Side-chain swaps in a minibinder against a Desulfomicrobium WGR protein

The target was a WGR domain-containing protein from Desulfomicrobium, possibly a single domain of it. Its site combined a helix bearing both hydrophobic and charged side chains with neighbouring strands that presented tryptophans.

Target sequence: MTSVLQAMAANPSYLTNCAHPPSVRLEKPTPHGGKFWKAVAHPNGLALQWGRLNTAGQGRVLDIPRCAQGNPVQEMMDRALAKINEGYGLCSVTT

Starting binder, 63 residues: QEEEYTLEEYYDDNYGGEEAELRYRRKKKNNPRIRMWRRMMRASGSPSLAAALAFLARAAAAA

Computed backbone of the complex, before any changes:
Amino acid sequence: MTSVLQAMAANPSYLTNCAHPPSVRLEKPTPHGGKFWKAVAHPNGLALQWGRLNTAGQGRVLDIPRCAQGNPVQEMMDRALAKINEGYGLCSVTT
Amino acid sequence: QEEEYTLEEYYDDNYGGEEAELRYRRKKKNNPRIRMWRRMMRASGSPSLAAALAFLARAAAAA
Repeated sequence: MTSVLQAMAANPSYLTNCAHPPSVRLEKPTPHGGKFWKAVAHPNGLALQWGRLNTAGQGRVLDIPRCAQGNPVQEMMDRALAKINEGYGLCSVTT
Repeated sequence: QEEEYTLEEYYDDNYGGEEAELRYRRKKKNNPRIRMWRRMMRASGSPSLAAALAFLARAAAAA
């Protein structure tokens, strides 16, 4: 699992046919039952999903030109770090 | 009303409107964790995803 991710990191031009795209899930407690933020870094874009806990929420896909350095993993990290600064906690990482 | 409770979550920074993207850019500009992460990216050229996720986990634990 980490070897696929290491191959992505070792090859800067790699926007890849990864069968298991990396994903992260963050959650934040709120007075209204909490909210989540989730991202999946596909080779061709970053899939975002967010909303109230235990709901499907809203979804958006950022295509490559909207991703930092054309890299969905880098954009996912930028956005996840912004959410952590807002008080979200890291719940899971899937690779 | 239910719509009022979800309005902020619906228009979160990830919503595709220009206003939401501008809010995200301001938050990113003022975020020392993102600046440190980007410095790490430049220094290593392309860190492994494992290194990136470890950085994220450390940031979450410190927050």

The binder's first two helices began against target Trp37, Trp50 and the basic Arg52, Arg60, Arg79 and Lys83, while its third and fourth covered target Met77, Leu81 and Ile84. All structures and binding outcomes here were computed by a predictive model, not measured. Each candidate was built on and compared with the baseline, meaning the best design so far. Swaps always refer to the binder.

1. The first candidate combined E9K, Y24E, A57T and A60T. Binder Glu9 had formed a salt bridge with target Arg52, Tyr24 had rested on target Arg79, and the helix 4 alanines had lain by target Leu90. The set was predicted to be deleterious and was dropped. It could not be placed reliably on the target. Lysine facing a basic patch may have been repelled, but no swap was tested alone.

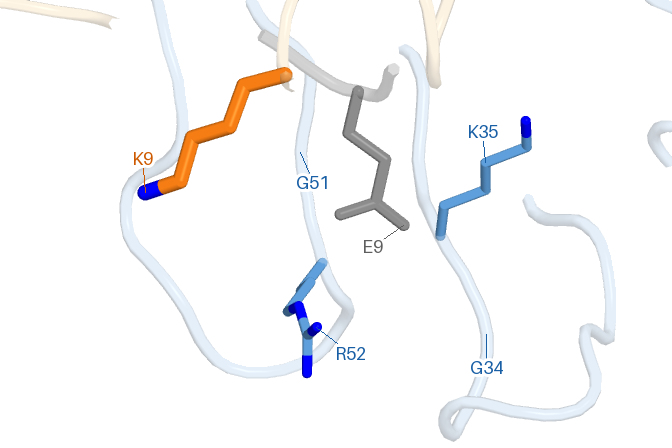
E9K is overlaid on the earlier pose near target Lys35 and Arg52, with the old side chain gray, the new one orange and target residues blue. Throughout, dashed lines are the polar contacts of just the one model drawn; a bond that most other predictions lack is treated as absent in the text.

2. A52Q lengthened a helix 4 alanine that touched target Met77. The swap was predicted to be neutral, so the baseline stood. Glutamine still met Met77, while the binder shifted and its helix 1 lost contacts with target Trp50, Arg52 and Gln58. The position apparently had room for a longer side chain.

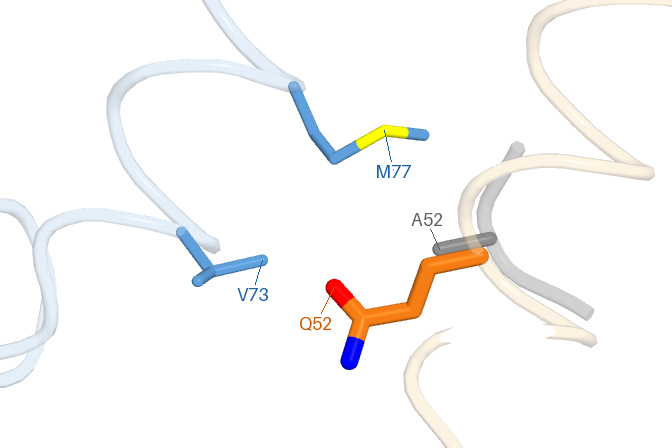
A52Q is shown beside target Val73 and Met77.

3. S46V replaced a loop serine that had no lasting contact with the target. It was predicted to diminish binding and was discarded. No dependable binding arrangement emerged, so contacts offered no explanation, though branched valine may have suited the turn before helix 4 poorly.

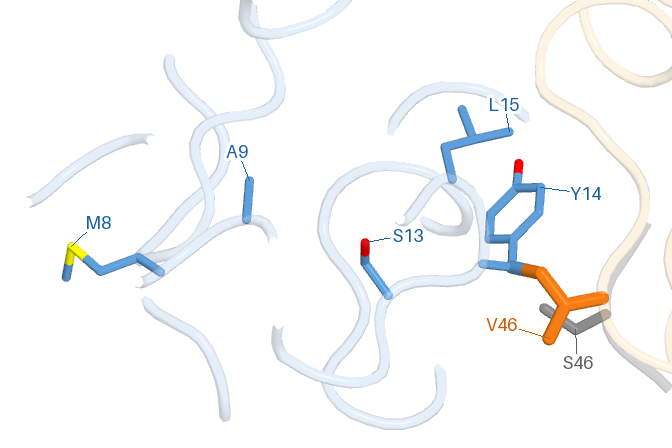
S46V is shown with target Met8, Tyr14 and Leu15.

4. Y15E, L49V, A52Q and A59V came together. The binder's loop residue Tyr15 had only grazed target Trp50 and Arg60. In helix 4, Leu49 had touched target Leu5, Pro22 and Val73, Ala52 had met target Met77, and Ala59 had brushed target Leu81 and Ile84. The modelled interaction got stronger, making this the baseline. In a shifted pose, Glu15 hydrogen-bonded to target Trp37, lay against Leu48 and Trp50, and formed salt bridges with Arg79 and Lys83. Binder Val59 settled on target Leu81. Placing an acid between two basic residues plausibly helped, although the credit could not be divided.

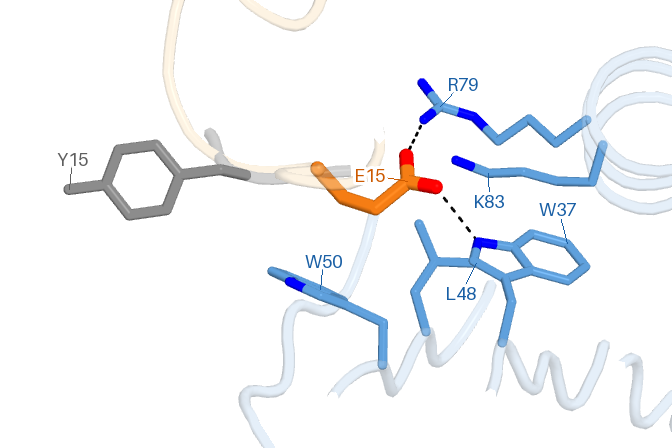
Y15E is shown among target Trp37, Leu48, Trp50, Arg79 and Lys83.

5. W37F changed the binder's own Trp37, in helix 3, which lay against target Met77 and Leu81. The result was a predicted gain, and the swap was kept. Phenylalanine touched the same residues, so the smaller ring may simply have fitted this hydrophobic patch more comfortably.

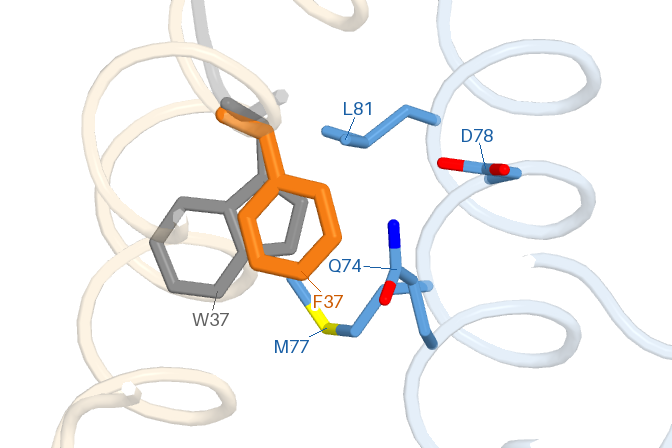
W37F is shown against target Gln74, Met77, Asp78 and Leu81.

6. E8D shortened a helix 1 glutamate with no consistent target partner. Predicted binding was essentially unchanged, and the swap was not adopted. Aspartate found no partner either, as might be expected of a conservative change outside the interface, while binder Asp12 came near the similarly charged target Glu86.

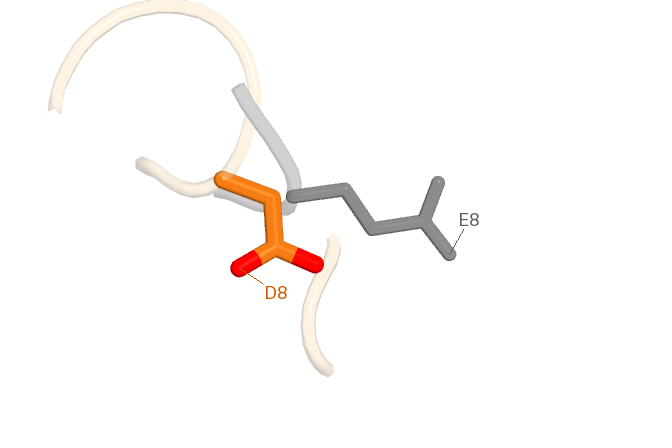
E8D is shown with no target residue close enough to draw.

7. G17T replaced a loop glycine that made no regular target contact. It was predicted to boost binding and entered the baseline. Threonine also stayed off the target, but binder Lys28 gained a salt bridge with target Asp78. Because threonine restricts the backbone more than glycine, a steadier loop was one possible cause.

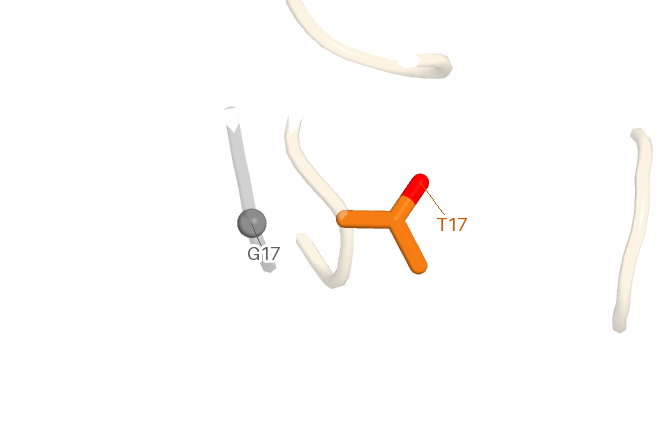
G17T is shown without any target residue in drawing range.

8. E8D was tried on the updated baseline, where binder Glu8 still lacked a partner. This time it was predicted to be beneficial and was carried forward. Asp8 sat near target Glu86, an unfavourable charge pairing, while binder Asp12 gained a salt bridge with target Lys83. The benefit may have been indirect and dependent on the surrounding sequence.

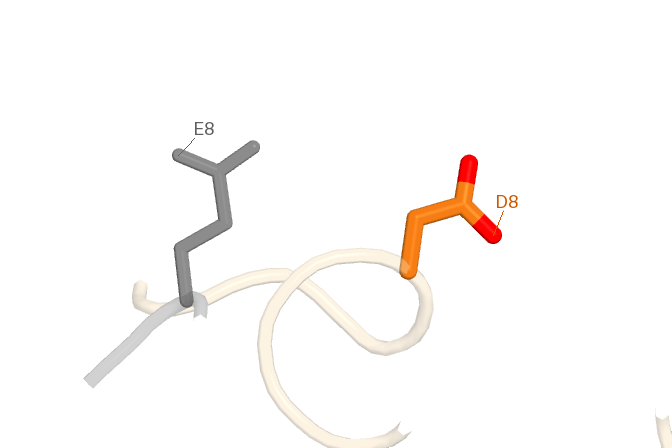
E8D is shown in overlay, with no target residue near enough to appear.

9. The next candidate carried E15Y, T17G and A50P. Binder Glu15 had bonded to target Trp37, Arg60, Arg79 and Lys83, Thr17 had skimmed target Arg60, and Ala50 in helix 4 had no steady partner. A large predicted loss ruled the set out. Tyr15 touched target Trp50 and Gln58 but made none of glutamate's polar bonds. That loss, a looser loop and a proline in a helix could each have contributed.

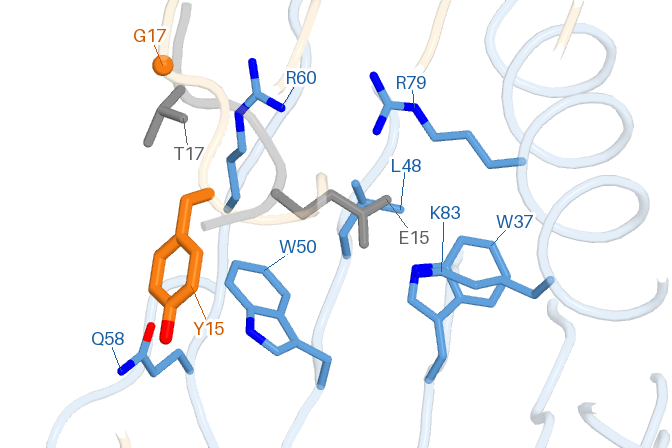
E15Y and T17G are shown with target Trp37, Trp50, Gln58, Arg60, Arg79 and Lys83.

10. E9D trimmed a helix 1 glutamate that by then only brushed target Lys35. The modelled interaction got weaker, and glutamate stayed. Aspartate made glancing contacts with target Thr30, His32 and Lys35. Elsewhere, binder Asp12 lost its bridge to target Lys83 and binder Arg33 left target Ile84, suggesting an indirect cost.

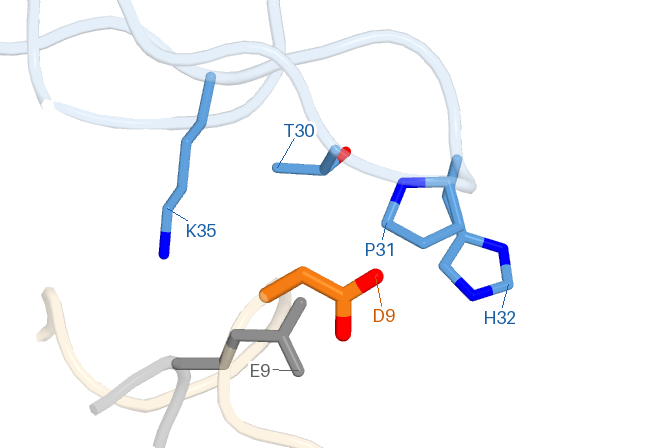
E9D is shown in overlay near target Thr30, His32 and Lys35.

11. E15Y was combined with R33Y and S44N. Binder Glu15 still held its polar network around target Trp37, Arg79 and Lys83. In helix 3, Arg33 had touched target Leu81 and Ile84 and hydrogen-bonded to Asn85, while binder Ser44 had no stable contact. The combination was predicted to be beneficial and became the baseline. Unlike in candidate 9, Tyr15 hydrogen-bonded to target Trp37 and Arg79 and nestled against Trp37, Trp50 and Lys83. Binder Tyr33 covered target Leu81, Ile84 and Asn85, and binder Asn44 remained free. Either ring may have helped, and keeping Thr17 or avoiding Pro50 perhaps let the binder's loop seat differently.

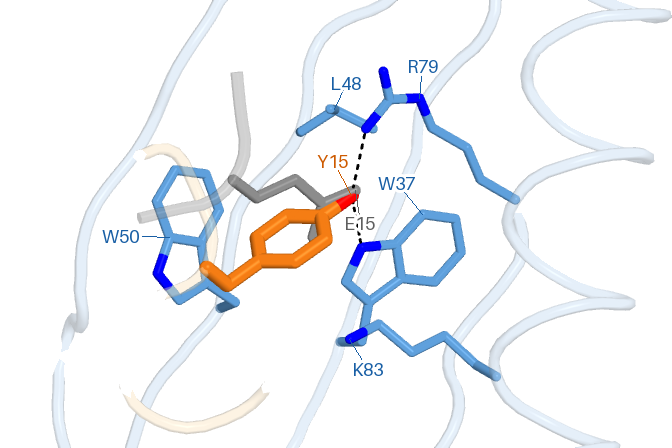
E15Y is shown among target Trp37, Leu48, Trp50, Arg79 and Lys83.

12. Y15Q removed the loop tyrosine that bonded to target Trp37 and Arg79. This was predicted to diminish binding and was not kept. Glutamine still touched target Trp37 and Trp50 and made a backbone hydrogen bond with Arg60, but lacked tyrosine's hydrogen bonds and its contact with Lys83. A flexible neutral amide seemed a poor substitute for the hydroxyl-bearing ring.

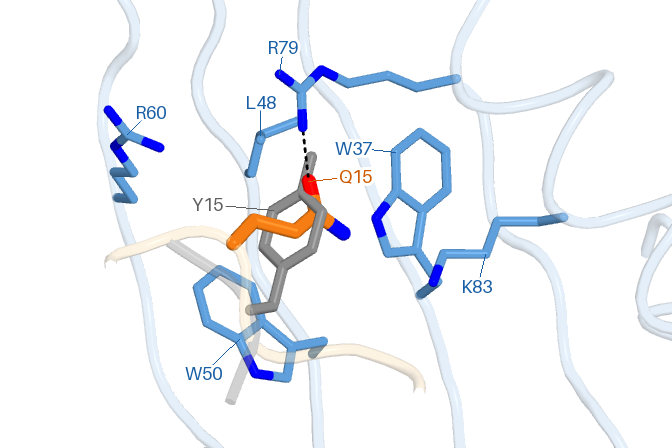
Y15Q is shown in overlay with target Trp37, Trp50, Arg60 and Arg79.

13. E2V, Y33H, F37L and A60G were applied at once. Binder Glu2 had been free, Tyr33 had covered target Leu81, Ile84 and Asn85, Phe37 had met target Met77 and Leu81, and Ala60 had touched target Leu90. The modelled interaction got much weaker, so the baseline held. Val2 stayed free, His33 retained only target Leu81, Leu37 kept phenylalanine's partners, and Gly60 lost target Leu90. Thinner hydrophobic coverage and a helix-loosening glycine were plausible joint causes.

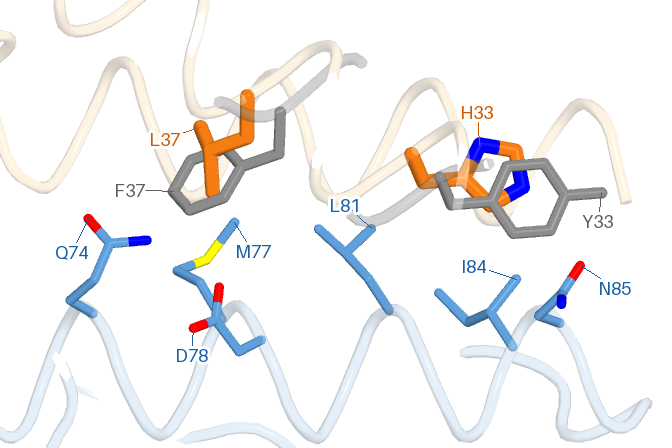
F37L and Y33H are shown along target Met77, Leu81, Ile84 and Asn85.

14. Y15F, Y33K and Q52H altered the tyrosine bonded to target Trp37 and Arg79, the tyrosine over target Leu81 and Ile84, and the glutamine on target Met77. The candidate was predicted to be strongly deleterious and was set aside. Its position on the target was too uncertain to read contacts from. Losing the hydroxyl at binder position 15 or the ring at 33 may have mattered.

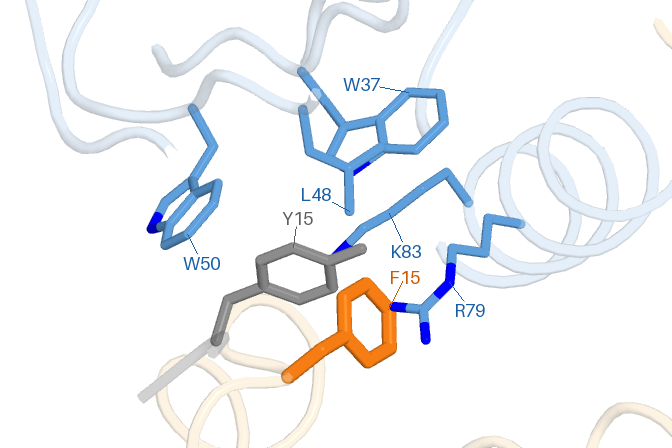
Y15F is overlaid on the earlier pose near target Trp37, Trp50, Arg79 and Lys83.

15. E2M, Y15Q and Q52F changed the free glutamate near the binder's start, the tyrosine against target Trp37, Trp50, Arg79 and Lys83, and the glutamine on target Met77. The predicted loss was large, and none was retained. Met2 found no partner, while Phe52 reached target Val73 as well as Met77. Gln15 bonded to target Trp37 and touched Trp50 but missed Arg79 and Lys83. Given candidate 12, it probably explained part of the loss.

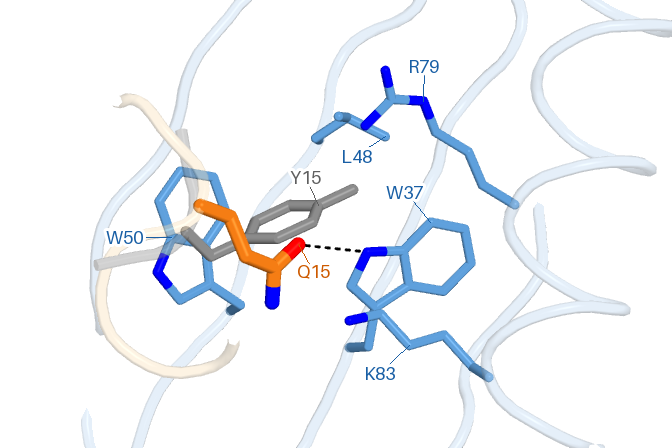
Y15Q is shown with target Trp37, Leu48, Trp50, Arg79 and Lys83.

16. Y15L put an aliphatic side chain in place of the ring that lay on the target's tryptophans and bonded to its Arg79. The swap was predicted to be deleterious, and tyrosine remained. Leucine touched only target Trp50, and binder Asp12 stopped resting on target Tyr88. Hydrophobicity alone seemed insufficient for this partly polar pocket.

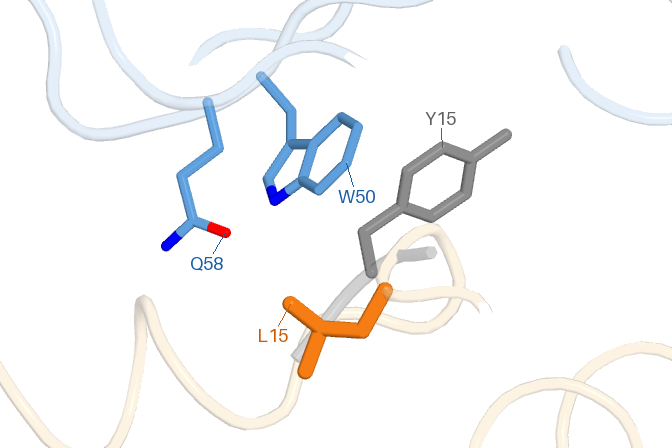
Y15L is shown in overlay beside target Trp50 and Gln58.

17. D12S replaced a helix 1 aspartate that bridged target Lys35 and Lys83, hydrogen-bonded to Tyr88 and sat near Glu86. A predicted loss left the baseline in place. Serine held no steady contact, and binder Tyr15 lost its bond to target Arg79, though both it and binder Asp13 gained bonds to target Lys83. The aspartate's favourable pairings apparently outweighed any repulsion from the nearby acid.

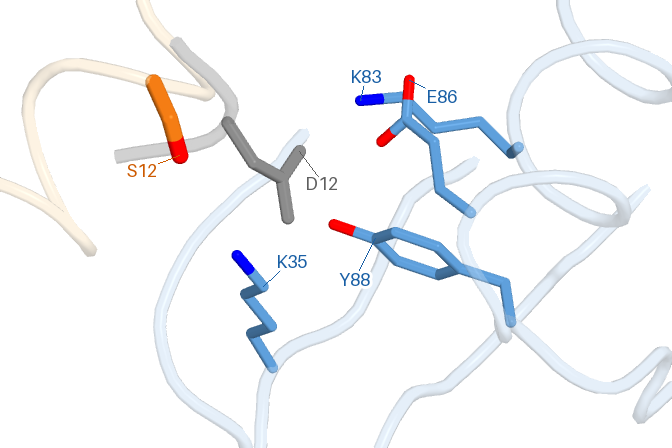
D12S is shown with target Lys35, Lys83, Glu86 and Tyr88.

18. R38Q, Q52I and L53W spanned helices 3 and 4. Binder Arg38 had paired with target Asp78, Gln52 had touched target Met77, and Leu53 had rested on target Val93. Together they were predicted to diminish binding sharply and were rejected. Gln38 lost the salt bridge, Ile52 stayed on target Met77, and Trp53 added target Met8, Pro22 and Met76. Binder Tyr33 also slipped off target Ile84. The missing charge or displacement by the bulky tryptophan may have outweighed the added packing.

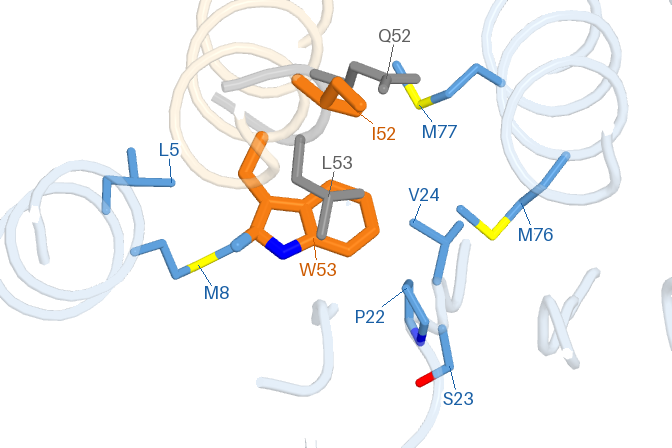
L53W and Q52I are shown in overlay near target Met8, Pro22, Met76 and Met77.

19. Y24W enlarged a helix 2 ring that lay on target Arg79 and Ala82. The modelled interaction got weaker, and the swap was dropped. Tryptophan kept those partners, reached target Asp78 and hydrogen-bonded to Glu75, but binder Asp12 lost its hold on target Lys35 and Tyr88. The local additions seemingly came at the expense of helix 1.

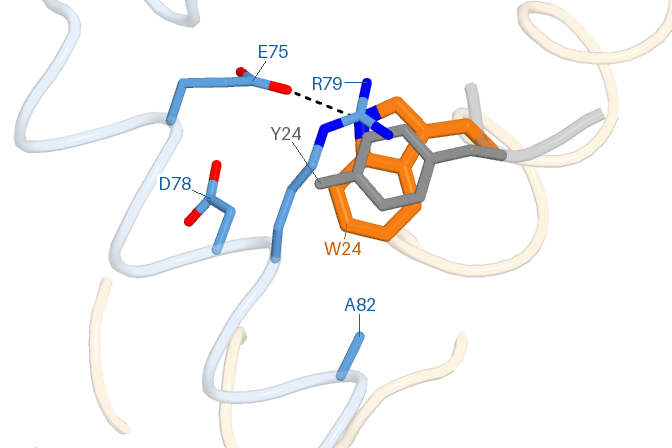
Y24W is shown against target Glu75, Asp78, Arg79 and Ala82.

The best design was candidate 11, which differed from the start by E8D, G17T, R33Y, W37F, S44N, L49V, A52Q and A59V. It showed a large predicted gain over the starting binder, with a confidently modelled interface.

Final sequence: QEEEYTLDEYYDDNYGTEEAELRYRRKKKNNPYIRMFRRMMRANGSPSVAAQLAFLARVAAAA

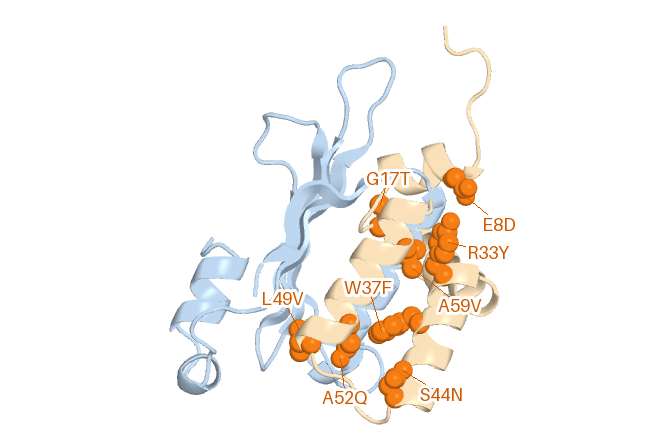
The final complex is shown with the target pale blue, the binder pale orange and side chains that differ from the start as orange spheres.

The predictions favoured a binder that covered target Met77, Leu81 and Ile84 with a largely hydrophobic face, supplied by binder Tyr33, Ile34, Phe37, Phe55, Leu56 and Val59. Phenylalanine was preferred to tryptophan at position 37. Binder Val49, Gln52, Leu53 and Ala60 completed that surface, though their individual contributions were not established.

At target Trp37 and Trp50, the predictions favoured a side chain at binder position 15 that could both pack and engage target Arg79 and Lys83. Tyrosine or glutamate did so in suitable backgrounds, whereas glutamine and leucine did not. Complementary charges surrounded these patches: binder Asp12 faced target Lys35 and Lys83, binder Glu21 faced target Arg60 and Arg79, and binder Lys28 and Arg38 faced target Asp78. Binder Thr17 and, alongside it, Asp8 were also favoured, probably indirectly.

The changes to avoid, by these predictions, were removing the acid at binder position 12, shortening Glu9, placing valine at 46 and enlarging Tyr24 to tryptophan. Large aromatics at 52 and 53 were suspect too, though they were tried only in combinations. Extra local contacts brought no predicted benefit in those candidates, so preserving both the hydrophobic face and the polar network appeared to matter more than adding bulk.